Design review: a nanobody against bacterial ribosomal protein uL30

The target is uL30, a protein of the large ribosomal subunit in bacteria, and the site poses a mixed chemical problem. One side is a β-strand, Asp59 to Val62, with backbone groups open to pairing and two acidic side chains, Asp59 and Glu61. Beside it runs a helix face where greasy Ile51 and Met52 sit among polar Arg48 and Gln55, with Phe8 close by. A binder must satisfy charge, backbone and grease at once.

Everything here is computed: a structure prediction model's interface score, not a laboratory assay, decided each outcome, and the contacts come from predicted structures too. Residues are numbered sequentially along each chain.

Target sequence: MAKMAKTFVVTLKRSTIKCTQDQKDAVRVLGLKKIRQTVEVKDSAAARGNIMKVQHLIDVEVKG

Starting nanobody: QVQLVESGGGLVQAGGSLTLSCVASGRTSLILSPGWFRQAPGKEREFVAAIRVLGGRTNYADSVKGRFTISRDDAKNTVYLQMNSLKPEETAVYYCAASRRQRVRLRPEDVNYWGQGTQVTVSS

In silico complex, binder last:
Amino acid sequence: MAKMAKTFVVTLKRSTIKCTQDQKDAVRVLGLKKIRQTVEVKDSAAARGNIMKVQHLIDVEVKG
Amino acid sequence: QVQLVESGGGLVQAGGSLTLSCVASGRTSLILSPGWFRQAPGKEREFVAAIRVLGGRTNYADSVKGRFTISRDDAKNTVYLQMNSLKPEETAVYYCAASRRQRVRLRPEDVNYWGQGTQVTVSS
Repeated sequence: MAKMAKTFVVTLKRSTIKCTQDQKDAVRVLGLKKIRQTVEVKDSAAARGNIMKVQHLIDVEVKG
Repeated sequence: QVQLVESGGGLVQAGGSLTLSCVASGRTSLILSPGWFRQAPGKEREFVAAIRVLGGRTNYADSVKGRFTISRDDAKNTVYLQMNSLKPEETAVYYCAASRRQRVRLRPEDVNYWGQGTQVTVSS
């Protein structure tokens, strides 16, 4: 199932305070700074990797 | 936009096994959380299992943990539910479900696409 060229809508739902540095970095790279902030992220291997690291903190929806 | 078609339902004796299949067609790239719900006569539709497209993590209702296994075949756009050690109280219509959202816990209100359902009957 090819997922290239789609956009994910990512919302930060929980604080990063108790997270590892790698998880904090993943949230930052996704562009999320505040709880309840939403960003659009283009589908890529890097984006998927960061999303998977912090799945417990975020909601993800396919824009389409 | 997305069509879901279940198959594999039927009559099975208690303690038996059954595999349900759900084939997705249309704009399947919209799906992040395919899964299964079920509804027994006179009861509310309840969550059974889901699998996340991103990362592959699975979630199960407590009542089926250890007996049911959800899996995906991306090449075939198919989601499977392997049901082992079936009990009579698991008699229900089983629905394939798919959500455009990936969250910790999938609820009926999160579901964007439903299949027509397949009957599973577990006899004593």

In the starting model, the third loop (CDR3) lay along the strand. The backbones of binder Arg100 and Gln102 paired with target Val62 and Val60, and binder Arg103 formed a salt bridge with target Asp59. Leu32 in CDR1 covered Val60 to Val62, while Arg52 and Leu54 in CDR2 faced the helix. Each round made two substitutions in the working design, the best version so far.

1. Round 1 made the substitutions Arg27→Tyr in CDR1 and Gly55→Met in CDR2, and the pair was predicted to bind worse. Arg27 had only grazed target Gly64, and Tyr27 made no lasting contact. Met55 did settle against target Met52 and Gln55, but two hydrogen bonds to target Gln55 disappeared, one from the backbone of binder Leu54 and one from binder Gln102. The bulkier side chain may have cost more in neighboring bonds than it earned. The starting design remained the working design.

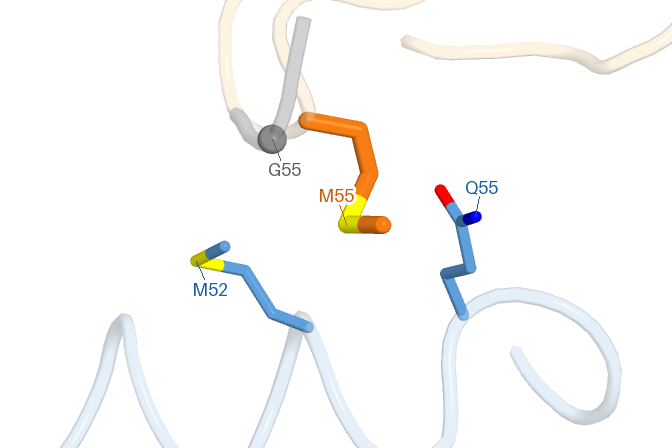
Gly55→Met near target Met52 and Gln55, with the old side chain in gray, the new one in orange and target residues in blue. These views use one predicted model apiece and draw its polar contacts as dashes; the text goes by what most predictions agree on, which may be fewer bonds.

2. Round 2 combined Ile31→Val in CDR1 with Gly55→Met in CDR2, and it underperformed the working design in silico. Ile31 had no lasting contact to lose, and Gly55 had only brushed target Met52 and Gln55. The model gave no reliable placement for the variant, so its contacts cannot explain the result. The working design stayed as it was.

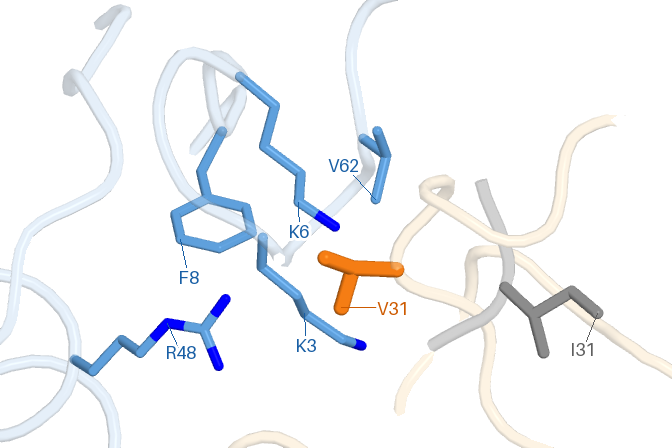
Ile31→Val, laid onto the earlier design's pose, with target Lys3, Lys6, Phe8, Arg48 and Val62.

3. Round 3 paired Arg27→Gln in CDR1 with Arg100→Asp in CDR3, and computed binding went down sharply. Arg100 had bonded to target Val62 through both its backbone and its side chain. The variant had no trustworthy pose, so the fate of those bonds is unknown. A likely factor is charge: Asp100 put a negative group beside a strand that already carries Asp59 and Glu61. The working design was kept.

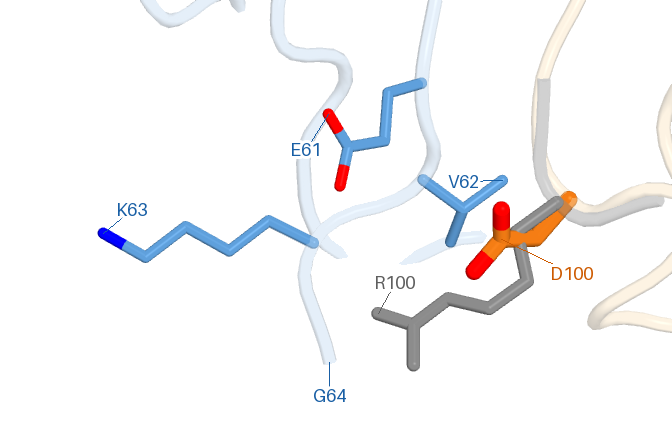
Arg100→Asp near target Glu61, Val62, Lys63 and Gly64.

4. Round 4 brought Arg101→Ile and Gln102→Thr, neighbors in CDR3, and came out behind in the prediction. Ile101 still lay against target Glu61, as Arg101 had. Thr102 kept the backbone pairing with target Val60 but lost the side-chain hydrogen bond to target Gln55. That lost bond, along with the loss of a positive charge near Glu61, may account for the drop, though the pair cannot be separated. The working design did not change.

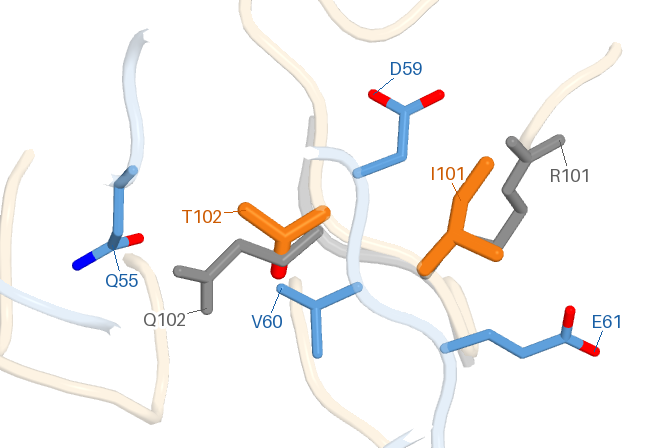
Arg101→Ile and Gln102→Thr near target Gln55, Asp59, Val60 and Glu61.

5. Round 5 introduced Arg52→Leu in CDR2 and Gln102→Leu in CDR3, and the pair was predicted to bind better. Both original side chains had hydrogen-bonded to target Gln55, and both bonds were given up. Leu52 merely skimmed Gln55, but Leu102 nestled against target Gln55 and Val60 while keeping its backbone pairing with Val60. The side chain of Arg100 also gained a hydrogen bond to the backbone of target Gly64. Greasy contact probably repaid the lost polar bonds, though neither substitution was tested alone. This variant became the working design.

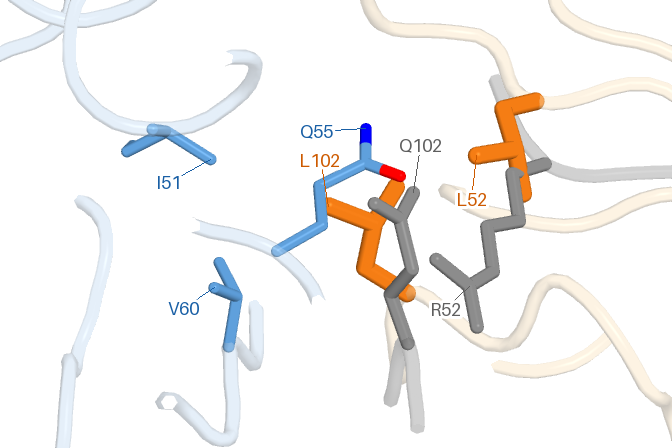
Arg52→Leu and Gln102→Leu near target Ile51, Gln55 and Val60.

6. Round 6 tested Leu52→Pro in CDR2 with Arg100→His in CDR3, and predicted binding was much reduced. In the working design, the side chain of Arg100 formed a salt bridge with target Glu61 and hydrogen bonds to the backbones of Val62 and Gly64. His100 kept the backbone pairing with Val62 but only leaned on Glu61. Pro52 lost the slight touch on target Gln55. The shorter, more weakly basic histidine probably could not replace arginine's reach and charge. The working design carried on unaltered.

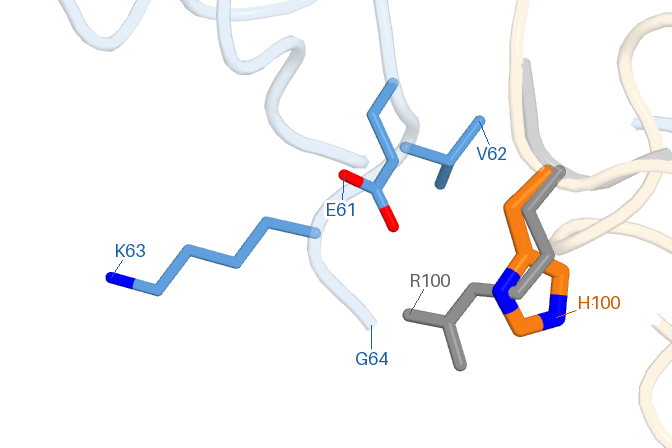
Arg100→His near target Glu61, Val62, Lys63 and Gly64.

7. Round 7 joined Gly55→Thr in CDR2 to Leu102→Ser in CDR3, and it fell far behind the working design in the prediction. Ser102 hydrogen-bonded to target Gln55 and kept its backbone pairing with Val60, but the greasy contact Leu102 had made with both residues was gone. Thr55 made only glancing contact with target Met52 and Gln55. Serine's small, polar side chain probably left this spot underfilled. The working design held its place.

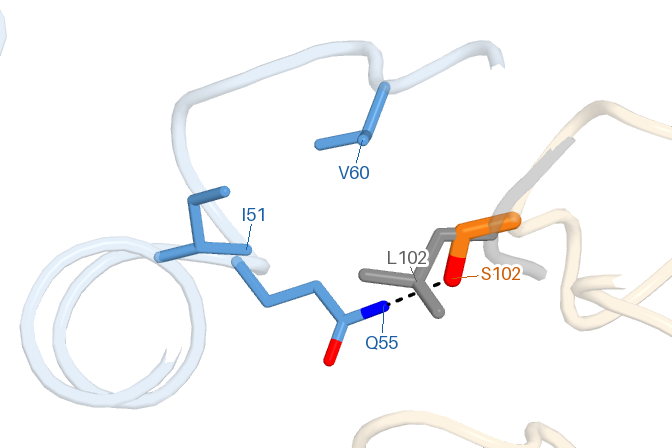
Leu102→Ser near target Ile51, Gln55 and Val60.

8. Round 8 carried Leu30→His in CDR1 and Leu102→Trp in CDR3, and was predicted to bind worse. On contacts alone, that is surprising. Trp102 reached target Ile51, Met52, Gln55 and Val60, a wider spread than Leu102 had managed, and kept the backbone pairing. His30 rested on target Val62, and the backbone of binder Ser29 bonded to target Lys6. The listed contacts do not explain the loss. The working design was retained.

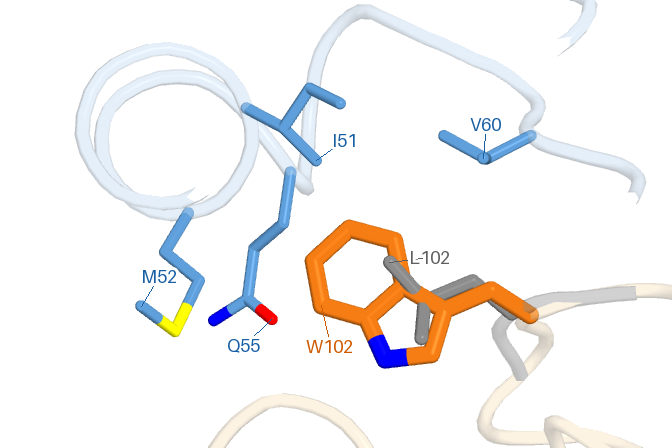
Leu102→Trp near target Ile51, Met52, Gln55 and Val60.

9. Round 9 placed Arg100→Thr and Arg103→Lys in CDR3, and computed binding went down. Thr100 kept the backbone pairing with target Val62 and hydrogen-bonded to Glu61, but the salt bridge to Glu61 and the side-chain bonds to the backbones of Val62 and Gly64 were lost. Lys103 formed no lasting contact where Arg103 had bridged target Asp59. Losing both salt bridges to an acidic strand is a plausible cause, with the share of each unknown. The working design was unchanged.

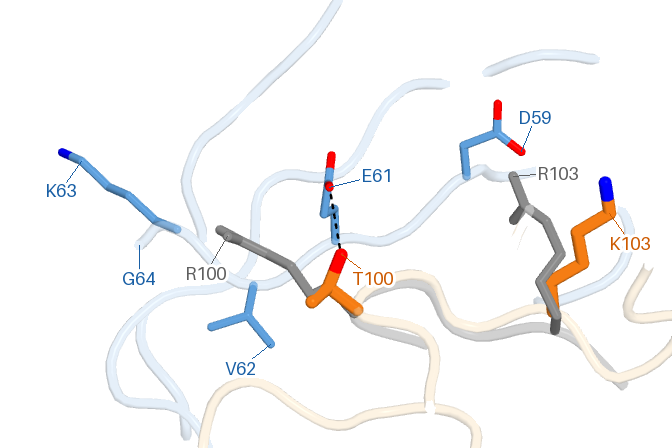
Arg100→Thr and Arg103→Lys near target Asp59, Glu61, Val62, Lys63 and Gly64.

10. Round 10 set Leu54→Val in CDR2 beside Pro108→Leu in CDR3, and the variant outperformed the working design in silico. Val54 still lay against target Phe8 and Arg48, just as Leu54 had, and position 108 touched nothing on the target before or after. Meanwhile, binder Leu30 and Arg100 both gained contact with target Val62. Those gains fit the improvement, but nothing shows which substitution produced them. The variant became the working design.

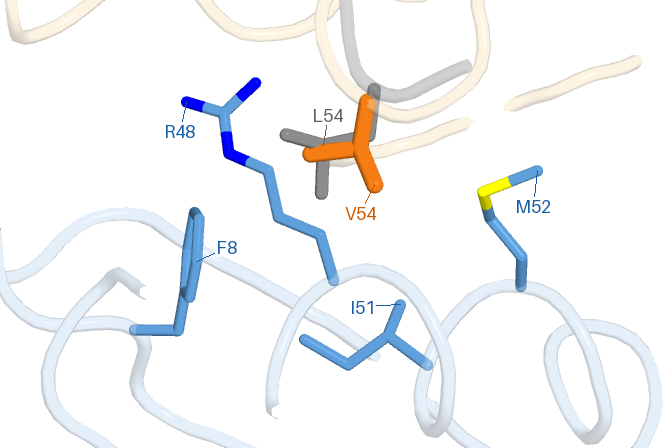
Leu54→Val near target Phe8, Arg48, Ile51 and Met52.

11. Round 11 made the changes Pro34→Ser in CDR1 and Asn112→Asp in CDR3, and predicted binding was reduced. Pro34 had rested against target Met1, and Ser34 did not. Residue 112 had no lasting contact in either form. The missing touch on Met1 is the only contact change recorded, and it may not be the whole story, because Asp112 also added a negative charge. The working design stood.

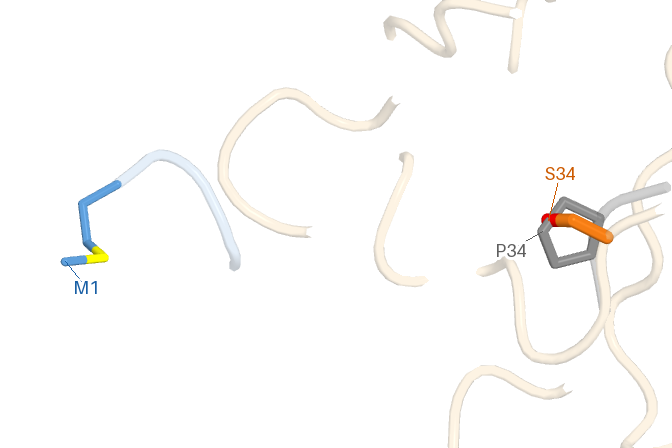
Pro34→Ser near target Met1.

12. Round 12 combined two CDR1 substitutions, Leu32→Arg and Pro34→Ala, and was predicted to bind far worse. Leu32 had covered target Phe8, Val60, Glu61 and Val62, while Pro34 had touched Met1. The variant could not be placed with confidence, so its new contacts are unknown. Putting a charged side chain where leucine had met Phe8 and two valines is a reasonable suspect. The working design was left alone.

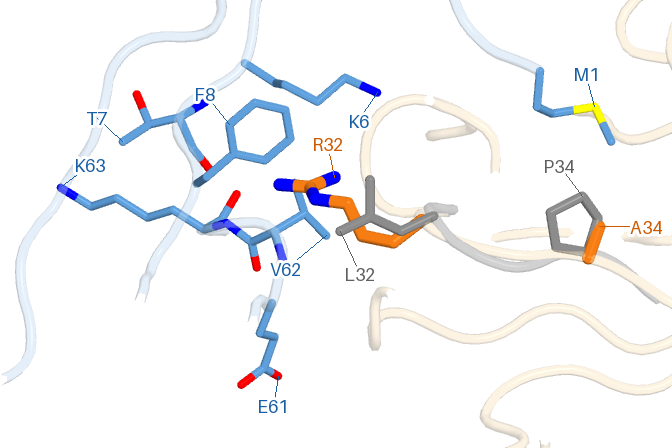
Leu32→Arg and Pro34→Ala, laid onto the earlier design's pose, with target Met1, Lys6, Thr7, Phe8, Glu61, Val62 and Lys63.

13. Round 13 exchanged two CDR2 residues, Leu52→Tyr and Gly55→Ser, and came out far behind in the prediction. Tyr52 skimmed target Gln55 much as Leu52 had, and Ser55 gained contact with target Met52. Nothing in these contacts accounts for so large a fall. The working design persisted.

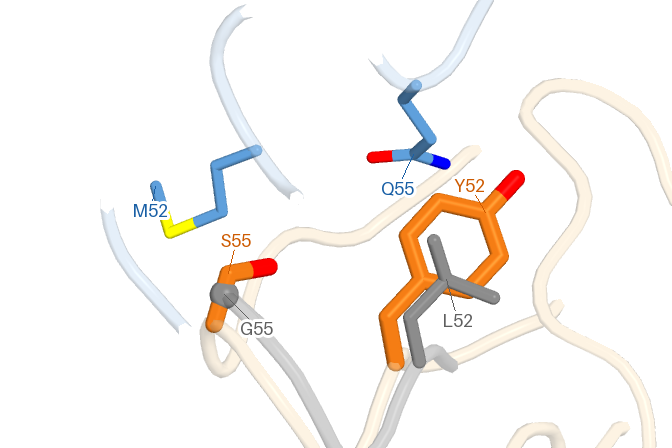
Leu52→Tyr and Gly55→Ser near target Met52 and Gln55.

14. Round 14 joined Arg27→Asn in CDR1 to Gly55→Ala in CDR2, and predicted binding was essentially unchanged. Asn27 lost a faint touch on target Gly64. Ala55 settled on target Met52, and binder Leu52 and Val54 joined it there. In exchange, Leu32 let go of target Val60, and Leu102 of Gln55. Gains and losses may simply have balanced. The variant was not adopted.

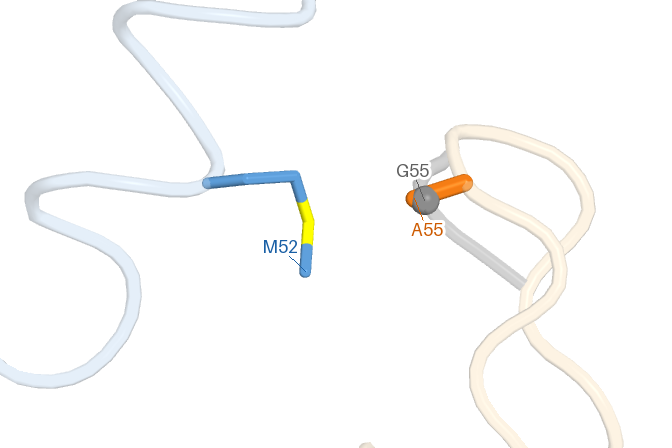
Gly55→Ala near target Met52.

15. Round 15 paired Pro34→Ser in CDR1 with Val54→Phe in CDR2, and it was predicted to bind better. Phe54 kept contact with target Phe8 and Arg48 and added Ile51 and Met52. Leu52 also met Met52, and the side chain of binder Arg57 hydrogen-bonded to that residue's backbone. There were costs: Ser34 lost Met1, Leu32 lost Val60, Leu102 lost its packing on Gln55, and Arg101 lost a salt bridge with Glu61. The large aromatic ring probably covered the greasy helix face more fully than valine. This became the working design.

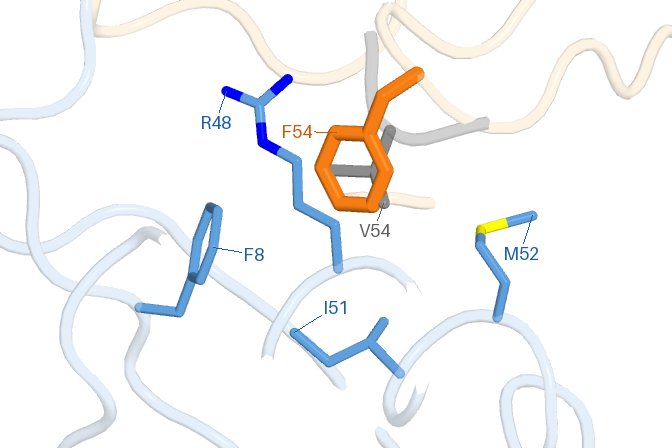
Val54→Phe near target Phe8, Arg48, Ile51 and Met52.

16. Round 16 tried Leu32→Tyr in CDR1 with Phe54→Leu in CDR2, and computed binding dropped steeply. Leu32 had touched target Phe8, Glu61 and Val62, and Phe54 had spanned Phe8, Arg48, Ile51 and Met52. No dependable pose emerged, so the new contacts are unknown. Leucine's smaller surface at 54 and tyrosine's added bulk and polarity at 32 are both possible causes. The working design from round 15 remained.

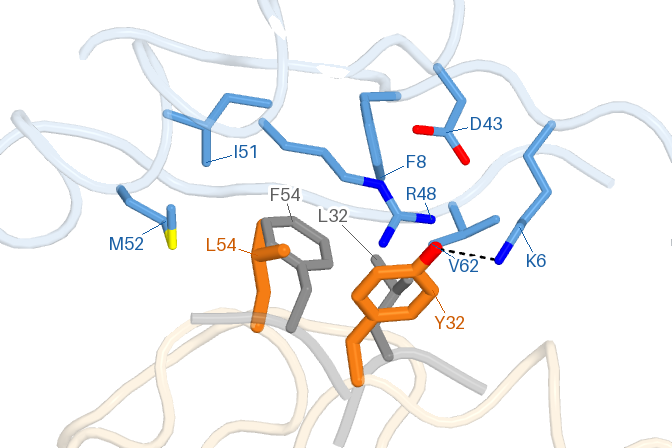
Leu32→Tyr and Phe54→Leu near target Lys6, Phe8, Asp43, Arg48, Ile51, Met52 and Val62.

The round 15 variant therefore finished as the best design, with predicted binding far better than the start and a confidently modeled interface. It carries Pro34→Ser, Arg52→Leu, Leu54→Phe, Gln102→Leu and Pro108→Leu.

Final nanobody: QVQLVESGGGLVQAGGSLTLSCVASGRTSLILSSGWFRQAPGKEREFVAAILVFGGRTNYADSVKGRFTISRDDAKNTVYLQMNSLKPEETAVYYCAASRRLRVRLRLEDVNYWGQGTQVTVSS

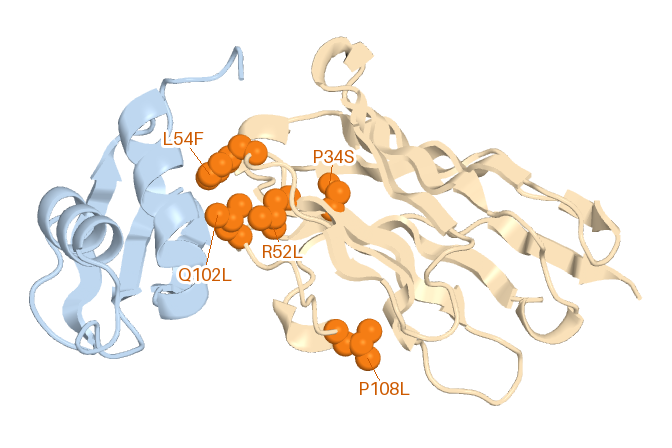
The whole final complex, with the target in pale blue, the binder in pale orange and the side chains that differ from the start shown as orange spheres.

What this target wants from a binder, as far as the predictions go, is a basic, strand-pairing CDR3 beside a greasy CDR1 and CDR2. Substitutions always came in pairs, so each lesson below is a leaning, not a proof.

Against the acidic strand, the predictions favor arginine at 100, where Asp, His and Thr all came with losses. They also favor arginine at 103, facing Asp59, and perhaps at 101, though each of these was tested only once. The backbone pairing of residues 100 and 102 with Val62 and Val60 is worth preserving, but it did not rescue weaker side chains.

For the greasy surface, position 102 suits a mid-sized greasy residue: Leu arrived with a gain, while Thr, Ser and the larger Trp arrived with losses. Leu32 is best left alone, since both Arg and Tyr accompanied large drops. Position 54 favors a broad greasy side chain reaching Phe8, Ile51 and Met52, with Phe the best seen. Leu at 52 looks preferable to Pro or Tyr.

Position 55 is best kept as glycine: Met, Thr and Ser all came with losses, and Ala brought no gain. Contact between position 34 and Met1 seems dispensable, since Ser34 appeared in both a losing and a winning pair. Above all, avoid acidic groups facing the strand, and do not trust added contacts alone, because Trp102 gained several and its variant still fell behind.